The starting design is a 74-residue minibinder made of two helices joined by a short loop. Its target is a member of the acidic leucine-rich nuclear phosphoprotein 32 family.

Target sequence: CIASSERRSRMDMKKRIHLECIVLQVKELVLDNCRSNEGKIEGLTDEFEELEFLSTINVGLTTVAHLPKLKKLKKLELSDNRISGGLEVLADKCPNLTHLNLSGNKIKDLSTIEPLKELGSLKSLDLFNCEVTNLNEYRDNGGKYRCISAN

Starting binder: SKSEKIARLERRLDKLARQMDEAFDRTLALFKKIQAKKITFDELKSFVSNIKLFRKLAKQFDETDEELEEVISQ

In silico complex, binder last:
Amino acid sequence: CIASSERRSRMDMKKRIHLECIVLQVKELVLDNCRSNEGKIEGLTDEFEELEFLSTINVGLTTVAHLPKLKKLKKLELSDNRISGGLEVLADKCPNLTHLNLSGNKIKDLSTIEPLKELGSLKSLDLFNCEVTNLNEYRDNGGKYRCISAN
Amino acid sequence: SKSEKIARLERRLDKLARQMDEAFDRTLALFKKIQAKKITFDELKSFVSNIKLFRKLAKQFDETDEELEEVISQ
Repeated sequence: CIASSERRSRMDMKKRIHLECIVLQVKELVLDNCRSNEGKIEGLTDEFEELEFLSTINVGLTTVAHLPKLKKLKKLELSDNRISGGLEVLADKCPNLTHLNLSGNKIKDLSTIEPLKELGSLKSLDLFNCEVTNLNEYRDNGGKYRCISAN
Repeated sequence: SKSEKIARLERRLDKLARQMDEAFDRTLALFKKIQAKKITFDELKSFVSNIKLFRKLAKQFDETDEELEEVISQ
């Protein structure tokens, strides 16, 4: 009786510690080629404090507005989605982002990518197959985006 | 009676421990899918919900265990 209760208590403590270790071990999350519901990133919460890489390639996203704060996120792969705006949220939620891939999205205007200037750590921005890369203003301002884009 | 209350609280602790084990096992299985890069959006939601469920059950376990200690000490 006493030994059984003591064993149960020790087992519960071990599992509590293990559960928190599991959460802290999620540093990379790949959801590529699965279908998002309503074009949103779902199931991602601020529990993922240690997340460094998030990939949601070809999942039908229309928005990134539901991103939680991800202080350690360095690389974000959003290629082949349907994103056309709302990028200001990235500076707020993912302030330490260094690599952003938006290739194959619906980004048409330089005003849409202007908020990305607030990402002080951004080293790479991929806009391949987005209409914005065809603008003379984009090409004329290549120097302004050189530290953000692989011009 | 005191003896009956102790027995009821011990049975409740056993049930909570089993529910915690089940939530933990589901969390671990979903974590393996995250590691294999084979998780879906719905499964990611389940991963978070099972973590929250485990934490809730652990709190309920601690509260019930405290009640049991109080009853025994009377």

Every structure and binding verdict here comes from computation, and none has been measured.

The binder lays Phe24, Thr27, Phe31, Phe47, Ile51 and Phe54 along a helical stretch of the target that includes Leu19, Ile22 and Val23. Near the binder's turn, its Phe41 sits among target Leu31, Cys34, Arg35, Ser36, Ile41 and Val59. Salt bridges join binder Asp14, Asp21 and Asp62 to target Arg8, Lys15 and Arg16 respectively, binder Lys45 to target Glu42, and binder Arg55 to target Glu20 and Glu47.

Each step mutates the template, meaning the best design so far, and is judged against it.

## Step 1: Asp62Glu

Our model suggests that Asp62Glu does not affect recognition of the target. On the binder's second helix, glutamate makes the same salt bridge to target Arg16 as aspartate, so the pairing seems to tolerate a longer acid. The template keeps Asp62.

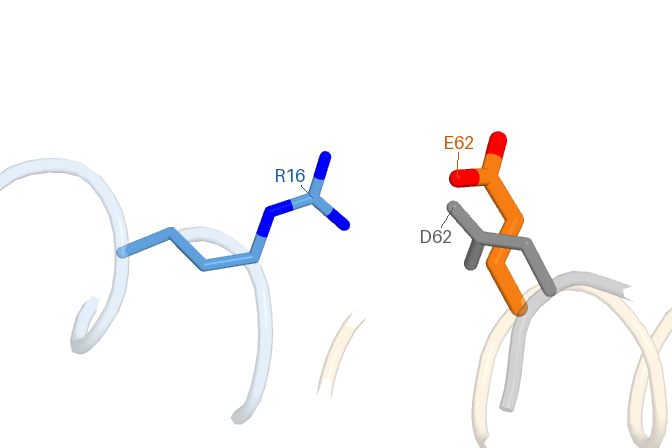
Asp62Glu beside target Arg16, with the old side chain in gray, the new one in orange and target residues in blue. These views use one predicted model apiece and draw its polar contacts as dashes; a bond that most other predictions lack is treated as absent in the text.

## Step 2: Phe41Tyr, Val48Tyr and Lys52His

For Phe41Tyr, Val48Tyr and Lys52His, all on the second helix, the predicted call is worse. Tyr41 trades target Arg35 and Ile41 for Glu42. Tyr48 keeps target Thr45 but loses Phe48, and His52 gives up a faint contact with target Glu47. Larger, more polar rings may fit poorly at 41 and 48, but the effects cannot be separated. None is kept.

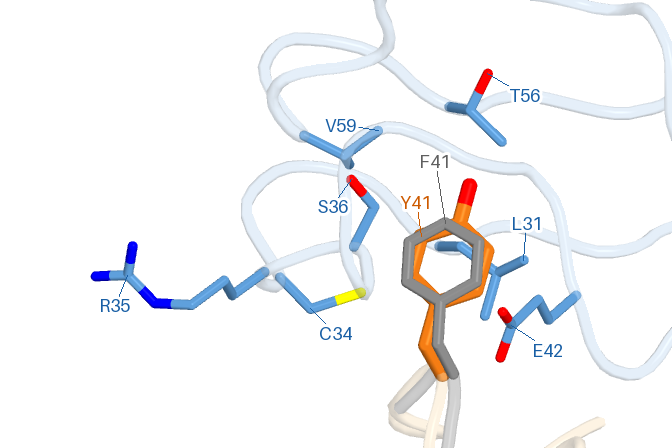
Phe41Tyr among target Leu31, Cys34, Arg35, Ser36, Glu42 and Val59.

## Step 3: Phe31Ala

If Phe31Ala is introduced, binding is expected to stay about the same. This first-helix ring rests against target Ile22, Gln25 and Val26, whereas alanine only grazes Ile22. The contacts do not explain why losing so much surface costs so little. Phe31 stays.

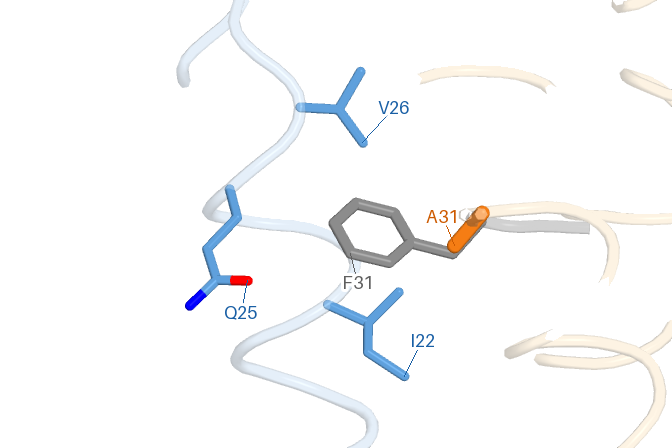
Phe31Ala near target Ile22, Gln25 and Val26.

## Step 4: Asp21Gly, Phe41Glu and Ala58Ile

Compared with the template, the binder carrying Asp21Gly, Phe41Glu and Ala58Ile shows a large loss of predicted affinity. Gly21 forfeits the salt bridge to target Lys15, and glycine tends to destabilize helices. Glu41 gains a hydrogen bond to the backbone of target Glu42 but lets go of Leu31, Arg35, Ser36 and Val59. Ile58 settles against target Arg16, and contacts shift elsewhere too. The lost bridge and the charge in a partly hydrophobic site are both plausible causes. The set is dropped.

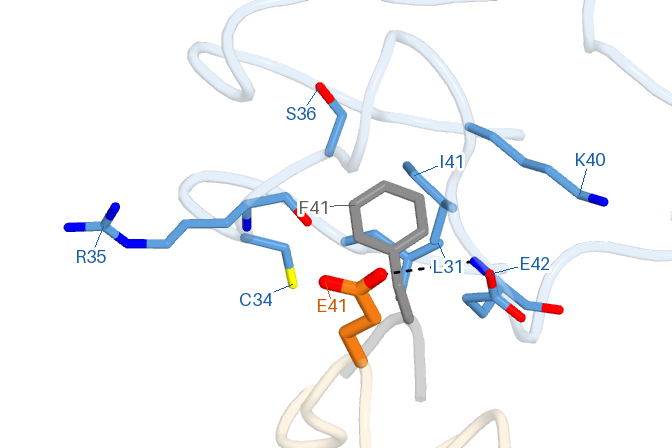
Phe41Glu with target Leu31, Cys34, Arg35, Ser36, Ile41 and Glu42.

## Step 5: Ala58Ile

With Ala58Ile alone, we expect steady binding. The larger second-helix side chain turns a glancing contact with target Arg16 into real packing, but binder Phe47 loses target Val26 and binder Ile51 loses target Val23. This points to the other mutations as the likelier cause of the fall in step 4. Ala58 remains.

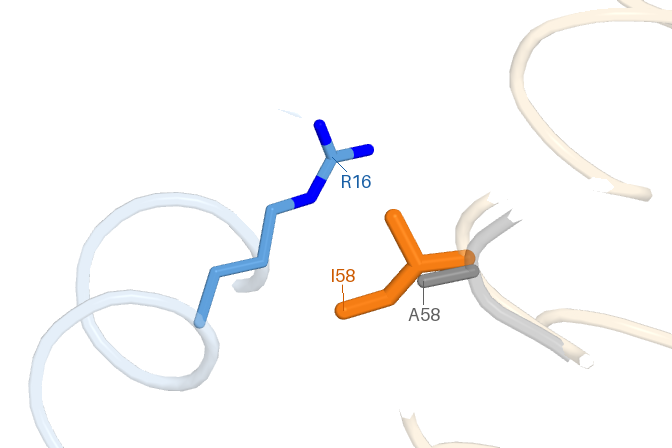
Ala58Ile next to target Arg16.

## Step 6: Ile51Val

The model suggests that Ile51Val enhances recognition of the target. Isoleucine, in the middle of the second helix, touches target Leu19 and Val23, while valine touches only Val23. Across on the first helix, binder Met20 now meets target Asp12. Removing a methyl group may let the helices seat more comfortably while keeping the position hydrophobic. This design becomes the template.

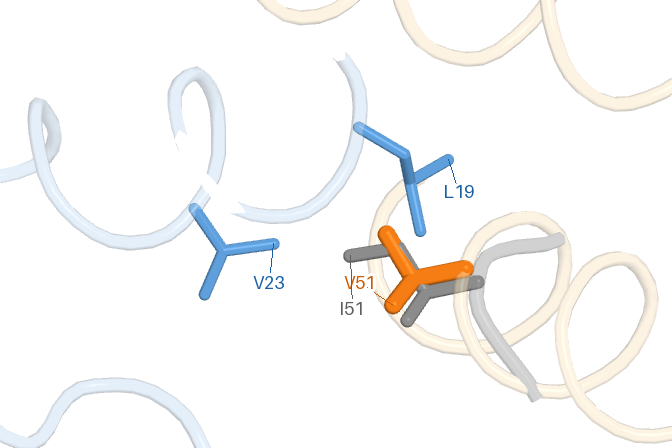
Ile51Val facing target Leu19 and Val23.

## Step 7: Phe31Leu

For Phe31Leu, the computed call is worse. Leucine holds target Ile22 but loses Gln25 and Val26, although binder Leu28 picks up Ile22 and binder Gln35 hydrogen-bonds to Gln25. Alanine lost even more contact on the earlier template without penalty, so reduced surface alone does not explain the result. Phe31 is retained.

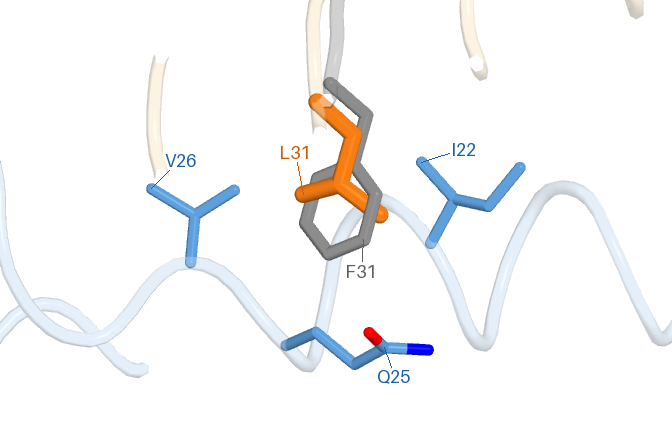
Phe31Leu alongside target Ile22, Gln25 and Val26.

## Step 8: Asp65Asn

If Asp65Asn is introduced, predicted binding stays much as it is. Late in the second helix, the hydrogen bond to target Ser5 fades to a light touch. Elsewhere, binder Lys37 gains a salt bridge to target Glu28 and binder Met20 leaves target Asp12. The Ser5 bond appears dispensable, and the template is unchanged.

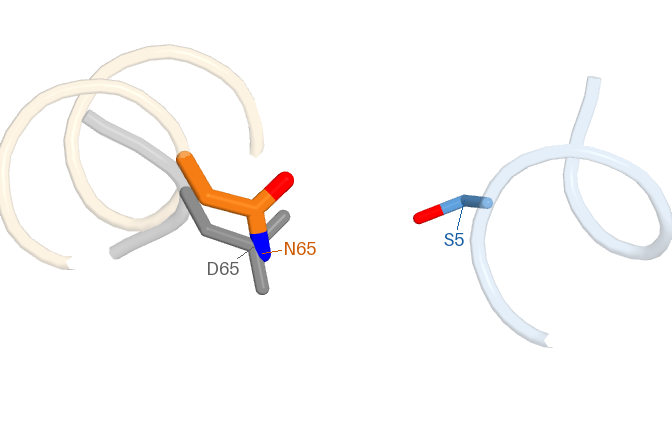
Asp65Asn near target Ser5.

## Step 9: Asp62Asn

Relative to the template, the binder with Asp62Asn shows a loss of modelled affinity. Asparagine is about the size of aspartate but neutral, and the salt bridge to target Arg16 dwindles to a marginal contact. Since glutamate was tolerated here, the negative charge is probably what matters. Asp62 stays.

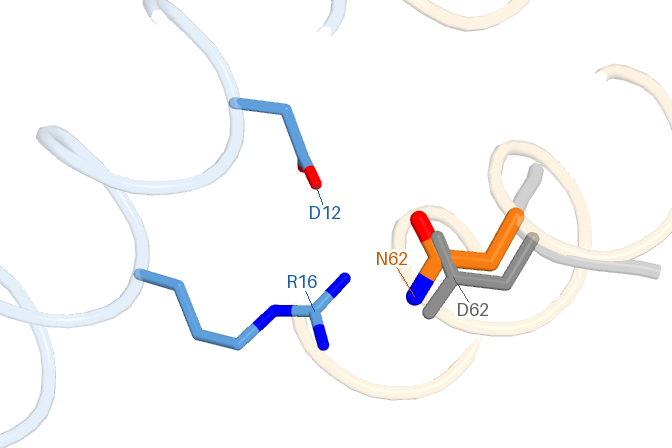
Asp62Asn with target Asp12 and Arg16.

## Step 10: Lys52Arg

If we introduce Lys52Arg, the prediction is tighter binding. Lysine on the second helix only brushes target Glu47. Arginine forms a salt bridge with it and lies against both Glu47 and Thr45, while binder Lys45 loses target Gly43. The longer reach and flat guanidinium group likely suit this acidic loop. Arg52 joins the template.

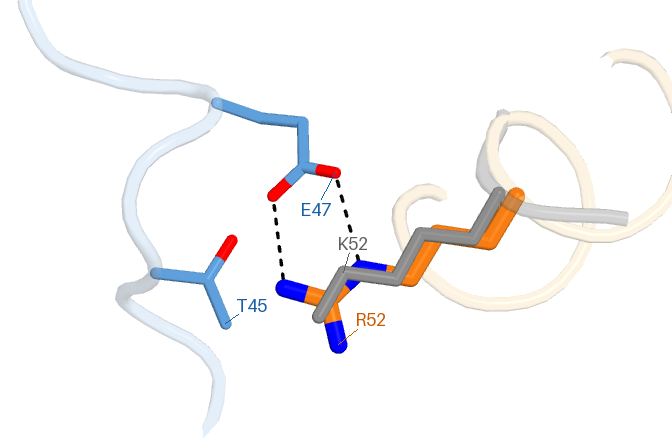
Lys52Arg beside target Thr45 and Glu47.

## Step 11: Phe24His

Our model suggests that Phe24His leaves recognition unchanged. In the current template, this first-helix ring contacts target Lys15, His18, Leu19 and Ile22. Histidine gives up Ile22 but adds a hydrogen bond to His18, perhaps an even exchange. Binder Leu28 also reaches His18, while binder Asp62 comes close to the like-charged target Asp12. The template keeps Phe24.

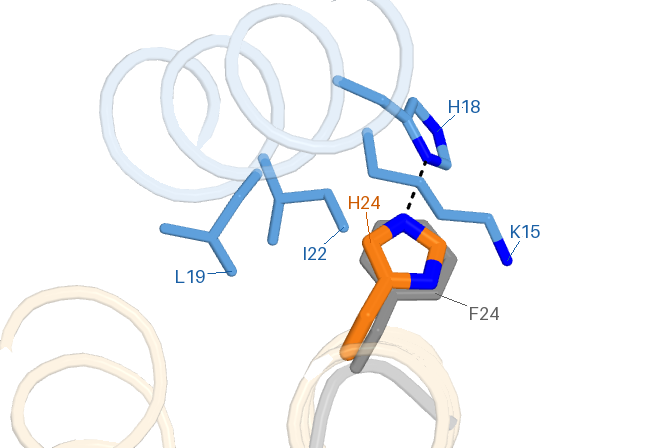
Phe24His among target Lys15, His18, Leu19 and Ile22.

## Step 12: Ile72Lys

For Ile72Lys, the predicted call is no difference. Near the binder's C-terminus, isoleucine hardly reaches target Cys1 and lysine makes no lasting contact, so there seems to be little at stake. Binder Ala17 now touches target Arg8. The mutation is not adopted.

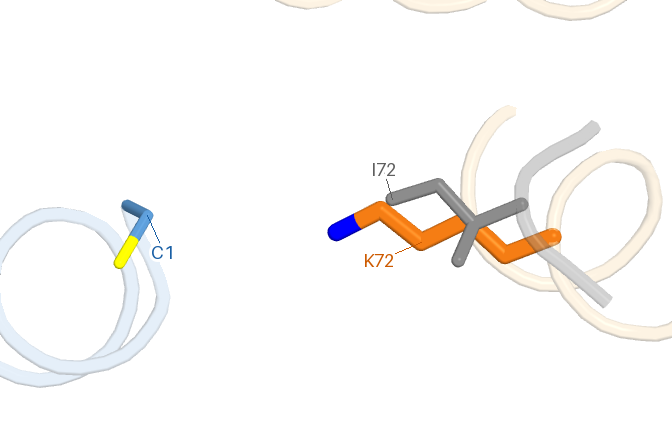
Ile72Lys near target Cys1.

## Step 13: Ala17Leu

If Ala17Leu is introduced, binding is predicted to hold level. Leucine extends from the first helix to target Arg8, which the template's alanine does not reliably reach. Hydrophobic contact with a flexible, charged side chain may be worth little. Ala17 stays.

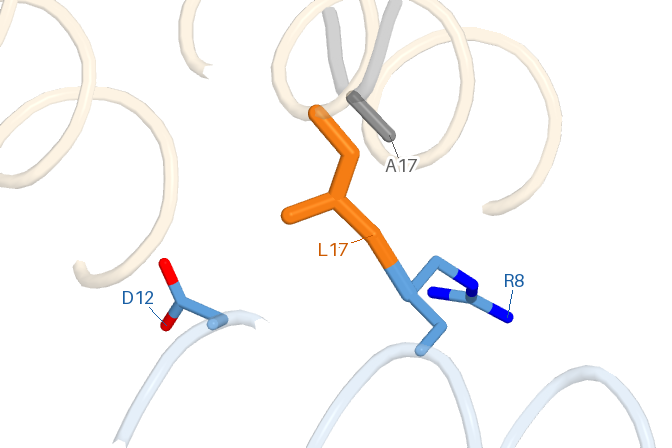
Ala17Leu with target Arg8 and Asp12.

## Step 14: Arg26Lys

Against the template, the binder carrying Arg26Lys shows no change in computed affinity. Neither side chain at this first-helix position engages the target, and the charge is conserved. Binder Ala17 again touches target Arg8 without evident benefit. Arg26 remains.

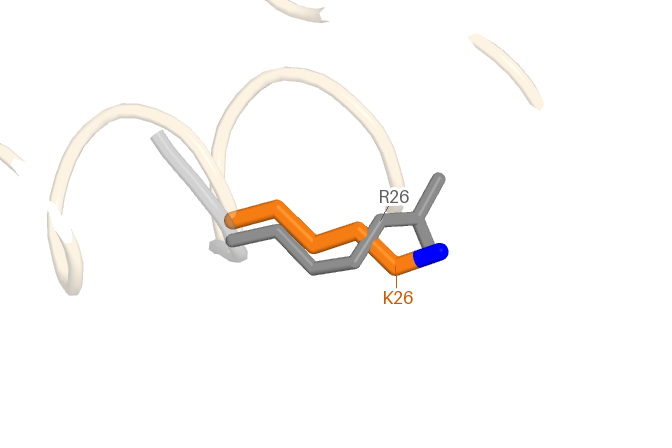
Arg26Lys, with no target residue close enough to be drawn.

## Step 15: Thr27Tyr, Lys45His and Glu69Gly

With Thr27Tyr, Lys45His and Glu69Gly, we expect much looser binding. Tyr27 adds contact with target Ile22 and a hydrogen bond to the backbone of Leu19, but its neighbors may be crowded out: binder Phe24 loses Leu19 and Ile22, and binder Phe31 loses Gln25. His45 gives up the salt bridge to target Glu42. Gly69 drops a slight contact with target Ser5 and may loosen the second helix. No single cause is isolated, and all are discarded.

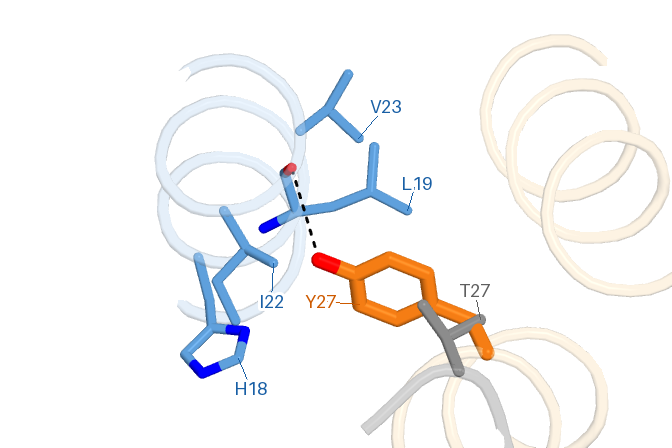
Thr27Tyr facing target His18, Leu19, Ile22 and Val23.

## Step 16: Leu13Arg

The model suggests that Leu13Arg makes no difference to recognition. Leucine on the first helix leans on target Arg8, whereas arginine, possibly repelled, only skims Ser5. Binder Phe61 loses Arg8 as well, and binder Asp21 nears the like-charged target Asp12. Packing around Arg8 again seems to count for little. The template keeps Leu13.

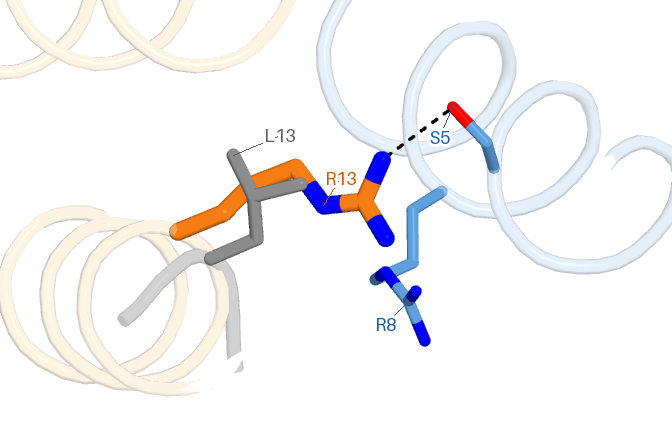
Leu13Arg near target Ser5 and Arg8.

## Step 17: Ser3Glu, Phe24Tyr and Arg52Lys

For Ser3Glu, Phe24Tyr and Arg52Lys, the modelled call is worse. Position 3 stays clear of the target. Tyr24 hydrogen-bonds to target His18 but loses Leu19 and Ile22, and Lys52 surrenders target Thr45 and the Glu47 salt bridge. Reversing step 10 probably explains some of the decline, though tyrosine may contribute. None is carried forward.

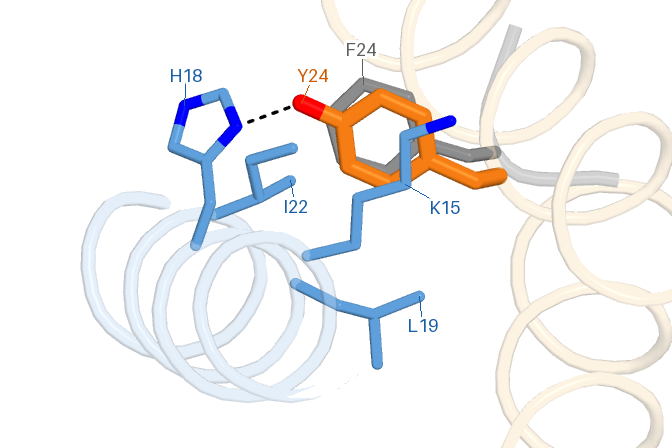
Phe24Tyr with target Lys15, His18, Leu19 and Ile22.

## Step 18: Phe24His, Thr27Val and Phe61Lys

If Phe24His, Thr27Val and Phe61Lys are introduced, binding is predicted to improve. His24 again trades target Ile22 for a hydrogen bond to His18. Val27 replaces threonine's hydroxyl with a methyl and touches both target Leu19 and Ile22, possibly covering what His24 vacates. Lys61, on the second helix, exchanges packing against target Arg8 for a salt bridge to Asp12, despite lying near the positive Arg16. Phe24His alone was neutral, so the gain probably needs at least one of the others. All three are kept.

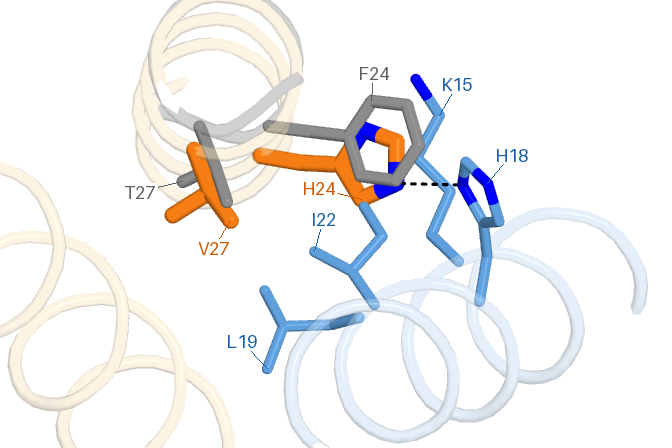
Phe24His and Thr27Val against target Lys15, His18, Leu19 and Ile22.

## The best design and what the target wants

The best design carries Phe24His, Thr27Val, Ile51Val, Lys52Arg and Phe61Lys. It is predicted to bind far better than the start, and its interface is modelled with confidence.

Final binder: SKSEKIARLERRLDKLARQMDEAHDRVLALFKKIQAKKITFDELKSFVSNVRLFRKLAKQKDETDEELEEVISQ

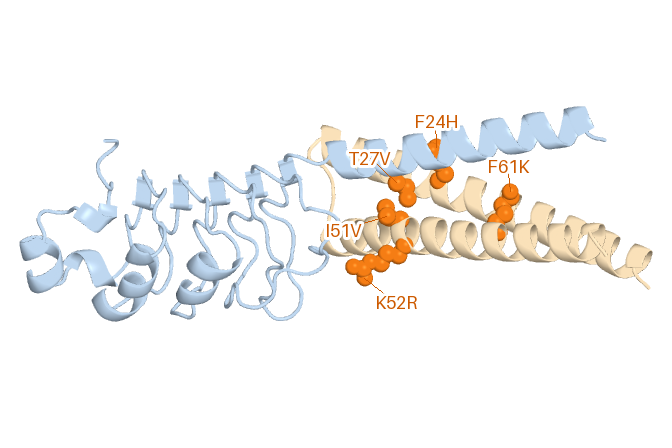
The whole final complex, with the target in pale blue, the binder in pale orange and the side chains that differ from the start as orange spheres.

The predictions favor a hydrophobic center over target Leu19, Ile22, Val23 and Val26, with compact side chains such as valine at binder positions 27 and 51. Phe47 and Phe54 flank these, though neither was varied. Position 24 accepts phenylalanine or histidine, which both keep contact with target Leu19. Near the turn, the best design retains Phe41 in its pocket and Val48 against target Phe48.

Around that center, the predictions favor complementary charges. The clearest cases are an acid at binder position 62 for target Arg16 and arginine at 52 for target Glu47. Binder Asp21, Lys45 and Lys61 pair with target Lys15, Glu42 and Asp12, but were changed only in combinations, and the bridges from binder Arg55 are untested.

The single mutations to avoid are asparagine at 62 and leucine at 31. Tyrosine at 24, 27, 41 or 48, glutamate at 41, histidine at 45 or 52 and glycine in the helices appear only in sets predicted to weaken binding, so they call for caution without being individually ruled out. The substitutions tried at binder positions 13, 17, 26, 58, 65 and 72 offer no predicted gain.